# Nanobody design against phosphoribosyl-AMP cyclohydrolase

Target, phosphoribosyl-AMP cyclohydrolase: MAEQPLEIDFDKAGGVVPVVTQDYRSGRVLMVAYMNREAFAETVKTGRACYFSRSRNRLWRKGEESGNFQTIREIRLDCDADTILLRVDQHGDGAACHEGYESCFFRLLDGGRWVTSEPRKVDPAKYGSSYGHSSKGGAS

Starting nanobody, numbered sequentially along the chain: EVQLVESGGGVVQPGGSLRLSCVASRIIFSLSFMAWYRQTPGNQRDWLATILPDGATFYADSVKGRFTVSRDNAKNTVYLQMNSLRPEDTALYYCRDGAHNYWGQGTLVTVSS

This is the structural model for those sequences.
């Protein structure tokens, strides 16, 4: 009996799966986001990371405006088939984080406090309306 | 600068087969995401197939079961095997990697009815 191909279980969590995005060369975890079926399809079609924004209910083509796009080296699926690991090359200013850091995980727990543990790669104000307004809504 | 050169196009009858090649230079090919697209006059380029560095493949519904993408890392070449060709497959065919916005001249496939 031939085994069936393993499929991503988008249906387990209402049509999306979490995605961990890791820098291929350094191994640094850059961000966590989500994909629905369409975002995954766009990613494999373009070779660039495309996420699904649940708050905006639309595709988020990472770096489309900022130039901080992520090209895919490898796609992995976890043992439950419900979480994707993207291993990527990070382009542009090297900032995966909207705050201008290499990684969204720039805060470190140190002595009971959350401290910024690295410098920004880029001042997020440099990108103006296209980069800096995504988290607030309504402002333009 | 990345260079991608497509070849293997030609004229074939409906039901026939062709194998397209795309030779890549100035990239680390074994680590490259590679894809095939096609374009008819007056239309946008349509995605057809993708092959990841690890060999995983994905296909557009319009070609699934008829087209097969493969790669030969020793030759820095990606292939598109096209079977059961139809007149609507007539197009200019391009390969592309995921990191670059470069389009070569492509290779013309004509399926005569």
């Amino acid at each position: 009996m031939a085994e069936q191909p393993l499929e991503i279980d988008f249906d387990k969590a209402g049509g999306v799966v979490p995605v961990v995005t890791q820098d291929y060369r350094s191994g640094r975890v850059l961000m966590v986001a989500y994909m629905n079926r369409e975002a995954f399809a766009e990613t494999v079609k373009t070779g660039r990371a495309c996420y699904f924004s649940r708050s905006r209910n639309r595709l988020w083509r990472k770096g489309e405006e900022s130039g901080n796009f992520q090209t895919i080296r490898e796609i992995r699926l976890d043992c439950d088939a419900d979480t994707i690991l993207l291993r990527v090359d990070q382009h542009g200013d090297g900032a995966a984080c909207h705050e201008g850091y290499e990684s969204c995980f720039f805060r470190l727990l140190d002595g009971g406090r959350w401290v910024t543990s690295e410098p920004r790669k880029v001042d997020p104000a440099k990108y103006g309306s296209s980069y800096g307004h995504s988290s607030k809504g309504g402002a333009s | 600068e990345v260079q991608l050169v497509e070849s293997g196009g030609g004229v074939v009858q409906p039901g026939g087969s062709l194998r397209l090649s795309c030779v890549a230079s100035r990239i680390i090919f074994s680590l490259s995401f590679m894809a095939w697209y096609r374009q008819t006059p007056g239309n946008q380029r349509d995605w057809l197939a993708t092959i990841l560095p690890d060999g995983a493949t994905f296909y557009a519904d319009s070609v699934k079961g008829r087209f097969t993408v493969s790669r030969d890392n020793a030759k820095n070449t990606v292939y598109l095997q096209m079977n059961s060709l139809r007149p609507e497959d007539t197009a200019l065919y391009y390969c592309r990697d995921g990191a670059h916005n470069y389009w070569g001249q492509g290779t013309l496939v004509t399926v005569s009815s």

All structures and outcomes here are computed rather than measured, with each effect drawn from a comparison of predicted interfaces.

## 1. Pro53Ala

With Pro53Ala in place, the binder is predicted to underperform the template (the best design so far, here the starting nanobody). Neither version docks reliably, so contacts cannot explain this CDR2 result. Proline restricts the backbone and may help shape the loop, and it stays.

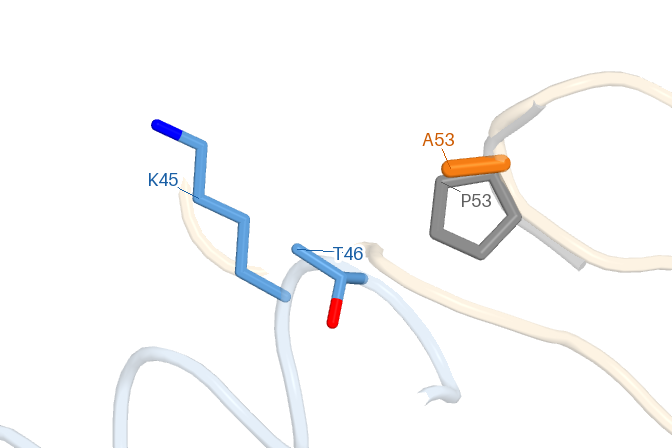
Pro53Ala near target Lys45 and Thr46, with the old binder laid onto the new pose (old side chain gray, new one orange, target residues blue). In every panel, a dashed line is a polar contact in that particular model; only those that persist from model to model count as bonds in the text.

## 2. Phe33Leu/Phe58His

The modelled interface for Phe33Leu/Phe58His is likely worse than the template's. The swaps remove an aromatic ring from CDR1 and put a smaller, more polar ring in CDR2. No dependable pose exists before or after, and neither swap can be blamed individually. Both are dropped.

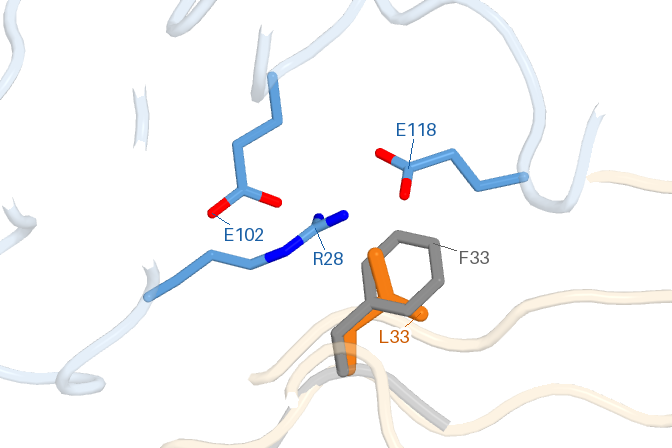
Phe33Leu near target Arg28, Glu102 and Glu118, with the old binder overlaid on the new pose.

## 3. Pro53Asp

Once Pro53Asp is introduced, the predicted interaction weakens, and the binder's placement remains uncertain. Both a neutral and an acidic replacement fall short, which suggests that losing proline matters more than what replaces it. The template is unchanged.

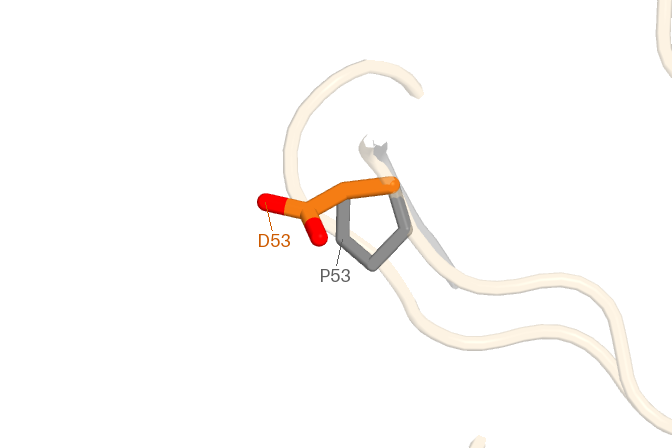
Pro53Asp, with the old binder overlaid on the new pose and no target residue near enough to draw.

## 4. Leu52Tyr

Predicted affinity for the Leu52Tyr mutant goes down. The swap puts a hydroxyl-bearing ring in place of a branched aliphatic side chain in CDR2. Neither model settles on a binding site, so the cause is unclear, and Leu52 stays.

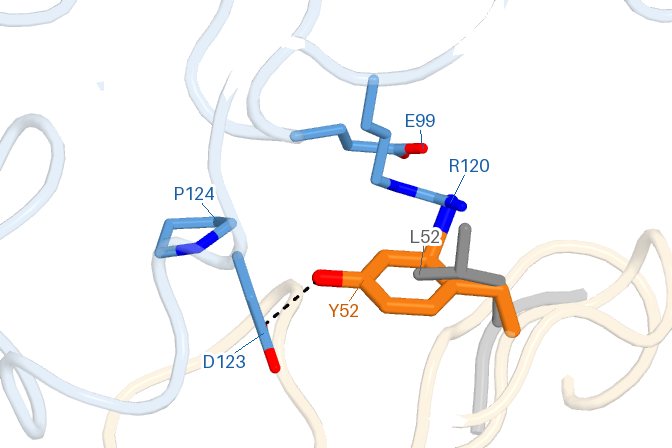
Leu52Tyr near target Glu99, Arg120, Asp123 and Pro124, with the old binder overlaid on the new pose.

## 5. Asn101Leu

With Asn101Leu in place, the nanobody is expected to bind less well than the template. A polar amide in CDR3 becomes hydrophobic, but there is again no trustworthy pose from which to read contacts. The swap is dropped.

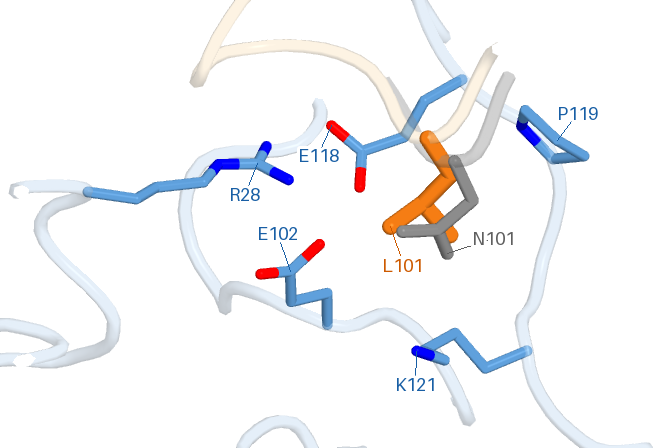
Asn101Leu near target Arg28, Glu102, Glu118 and Lys121, with the old binder overlaid on the new pose.

## 6. Leu52Phe/Asp54Asn

The modelled interface for Leu52Phe/Asp54Asn is likely better than the template's. The binder now has a defined pose, with Phe52 of CDR2 resting against target Val44 in a helix and Ile72 and Ile75 in a strand. Binder Asn54 only grazes target Arg73 and Glu74.

A phenyl ring suits this hydrophobic patch, and removing a negative charge may ease the approach to target Glu74, but the two effects cannot be separated. This mutant becomes the template.

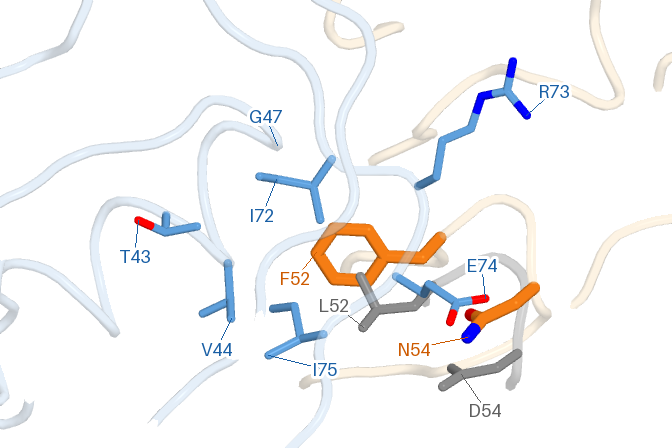
Leu52Phe/Asp54Asn with target Val44, Ile72, Arg73, Glu74 and Ile75.

## 7. Phe58Asn

Once Phe58Asn is introduced, the computed interaction weakens sharply. In the template, Phe58 of CDR2 lies against Phe40 and Val44 of the target helix, whereas the mutant has no reliable pose. A small polar amide probably cannot cover this nonpolar surface, and Phe58 stays.

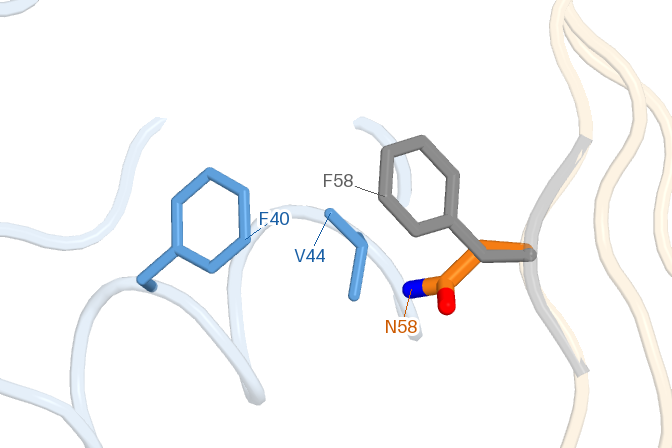
Phe58Asn beside target Phe40 and Val44, with the mutant overlaid on the earlier design's pose.

## 8. Asn101Asp

Predicted affinity for the Asn101Asp mutant goes up substantially. Binder Asn101 only brushes Arg48 in a target loop, while Asp101 forms a salt bridge with it. The two side chains have nearly the same shape, so the gain probably comes from the added negative charge. Asp101 joins the template.

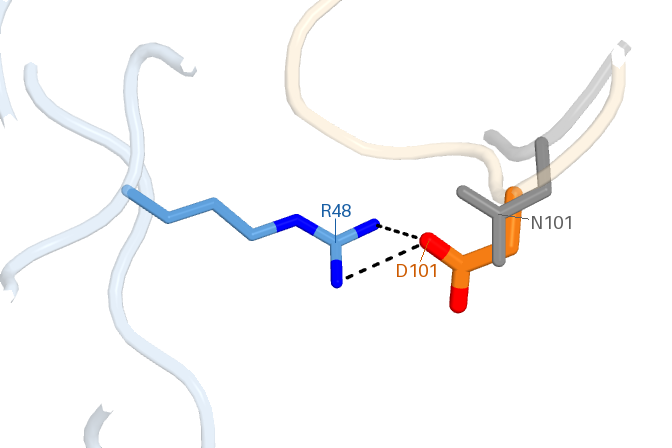
Asn101Asp with target Arg48.

## 9. Gly98Ser

With Gly98Ser in place, the binder is predicted to fall far behind the template. The backbone of Gly98 in CDR3 hydrogen-bonds to target Arg48, and with serine the docking becomes uncertain. The loop may need a conformation that favors glycine, or may lack room for a side chain. Gly98 is kept.

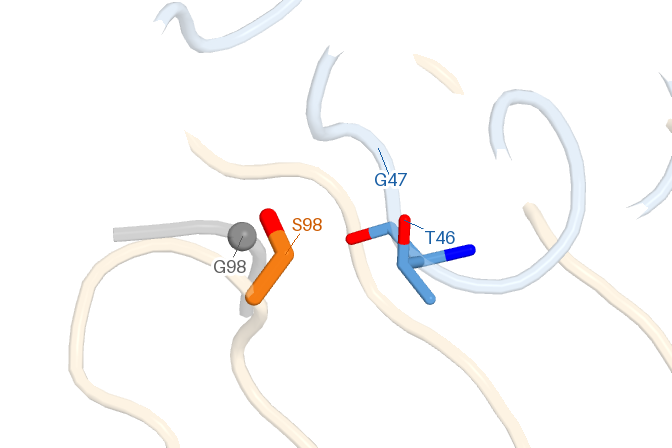
Gly98Ser with target Thr46 and Gly47.

## 10. Asp101Glu

The modelled interface for Asp101Glu is likely much worse than the template's. The salt bridge to target Arg48 disappears, and Glu101 finds no stable partner. New packing between binder Phe33 and target Val44 does not compensate. Since the charge is unchanged, the extra methylene probably misplaces the carboxylate. Asp101 stays.

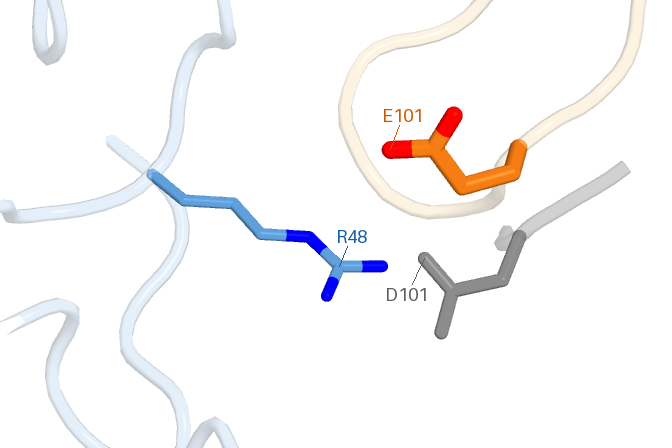
Asp101Glu with target Arg48.

## 11. Phe58Ile

Once Phe58Ile is introduced, the predicted interaction weakens greatly. Phe58 in the current template and Ile58 in the mutant both touch target Val44, so the contacts do not explain the loss. Together with Phe58Asn, this suggests that the broad, flat ring matters beyond hydrophobicity alone. The swap is dropped.

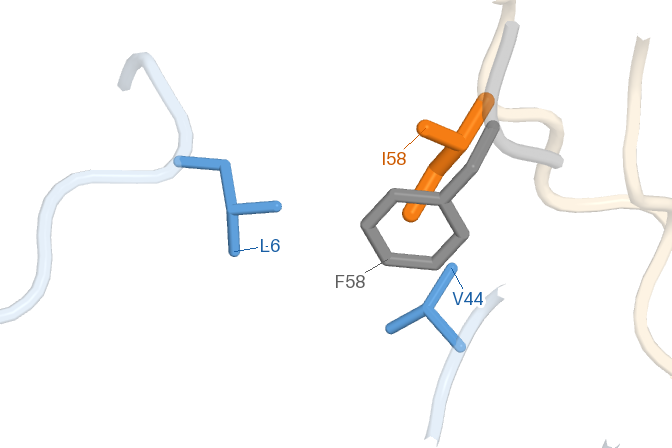
Phe58Ile with target Leu6 and Val44.

## 12. Leu31Arg

Predicted affinity for the Leu31Arg mutant goes up. Like leucine, Arg31 in CDR1 lies against target Arg73, but it also brings a positive charge close to that residue and to target Arg25, which would normally be unfavorable.

Elsewhere, binder Phe33 gains packing with target Val44, and binder Asn54 gains a hydrogen bond to target Glu74. The benefit may therefore come from a small shift in how the binder sits. Arg31 is carried forward.

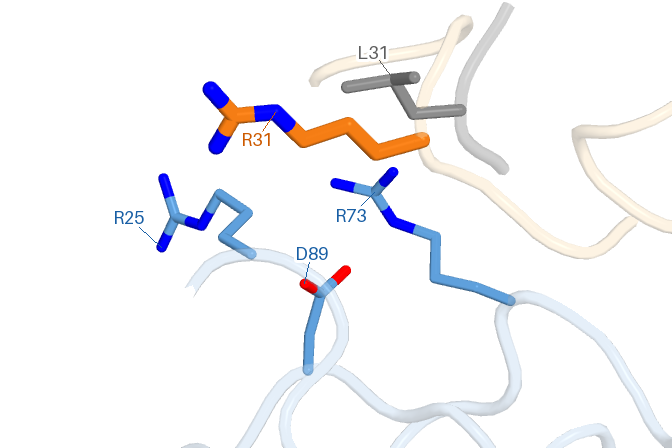
Leu31Arg with target Arg25, Arg73 and Asp89.

## 13. Phe33Gln

With Phe33Gln in place, the nanobody is predicted to outbind the template. Phe33 in CDR1 lies across target Val44 through Gly47, where the helix ends. Gln33 keeps the Gly47 contact and hydrogen-bonds to the backbone of Val44 and Lys45. A helix's last turn exposes carbonyl groups, which plausibly suit an amide better than a nonpolar side chain.

Binder Thr50 also gains packing with target Val44, as does binder Phe58 with target Phe40, while the bond from binder Asn54 to target Glu74 is lost. This mutant becomes the template.

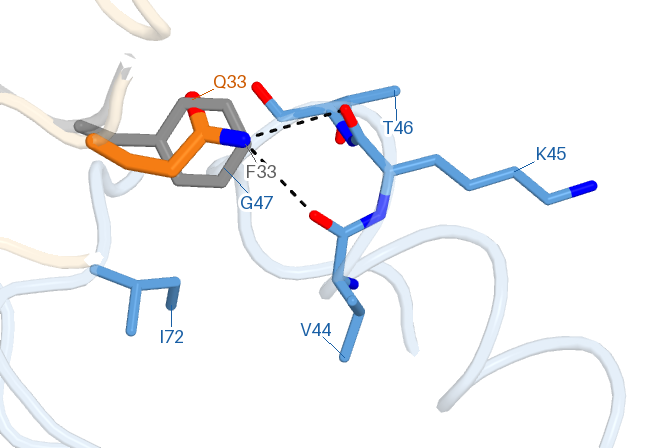
Phe33Gln with target Val44, Lys45, Thr46, Gly47 and Ile72.

## 14. Phe52Trp

The modelled interface for Phe52Trp is likely far worse than the template's. Trp52 retains phenylalanine's contacts with target Ile72 and Ile75, and it also touches target Val44 and hydrogen-bonds to its backbone.

However, binder Gln33 loses its bonds to the backbone of target Val44 and Lys45, and framework Tyr37 loses its bond to that of Lys45. Binder Gln33 and Thr50 gain bonds to the target backbone at Ile72 and Lys45, respectively. The larger ring seems to force a poorer arrangement around the helix end, and Phe52 stays.

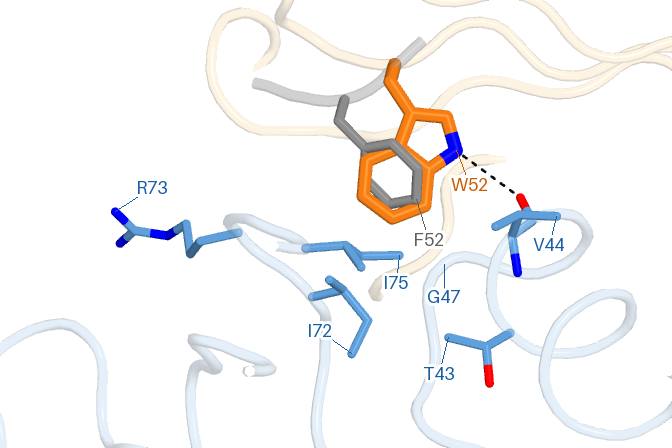
Phe52Trp with target Thr43, Val44, Gly47, Ile72, Arg73 and Ile75.

## 15. Phe52Tyr

Once Phe52Tyr is introduced, the computed interaction weakens severely. Phe52 sits against target Ile72 and Ile75, but the tyrosine mutant cannot be placed with confidence. Its hydroxyl may be crowded or buried without a partner. As with tryptophan, the site seems not to accept more than a phenyl ring, and the swap is dropped.

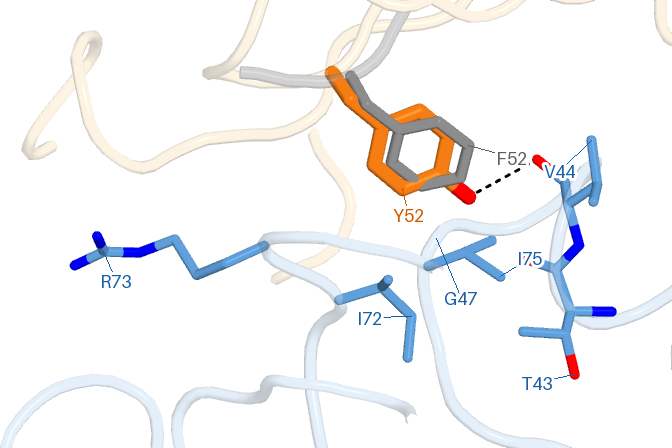
Phe52Tyr with target Thr43, Val44, Gly47, Ile72, Arg73 and Ile75.

## The best design

The best design carries Leu31Arg/Phe33Gln/Leu52Phe/Asp54Asn/Asn101Asp. It is predicted to bind far better than the starting nanobody, and its interface is modelled with confidence.

Final sequence: EVQLVESGGGVVQPGGSLRLSCVASRIIFSRSQMAWYRQTPGNQRDWLATIFPNGATFYADSVKGRFTVSRDNAKNTVYLQMNSLRPEDTALYYCRDGAHDYWGQGTLVTVSS

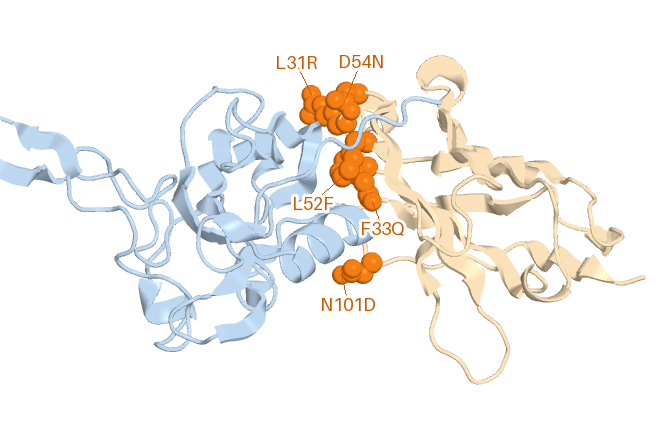
The final complex, with the target pale blue, the binder pale orange and side chains that differ from the start as orange spheres.

## What this target wants from a binder

The predictions favor phenyl rings on the target's hydrophobic surface, with binder Phe52 on Ile72 and Ile75 and binder Phe58 on Phe40 and Val44. They also favor polar partners for the backbone of target Val44 and Lys45, supplied by binder Gln33, Tyr37 and Thr50, while framework Trp47 rests on Lys45. Binder positions 37, 47 and 50 are untested.

Target Arg48 is best served by a short acid, binder Asp101, alongside backbone hydrogen bonds from binder Gly98 and Ala99. Binder Pro53 and Arg31 lie against target Arg73, and arginine is preferred to leucine at 31 despite the nearby positive charges.

The models argue against a larger or more polar ring at binder position 52, asparagine or isoleucine at 58, serine at 98 and a longer acid at 101. They also disfavor replacing Pro53, though that evidence comes only from designs without a settled pose.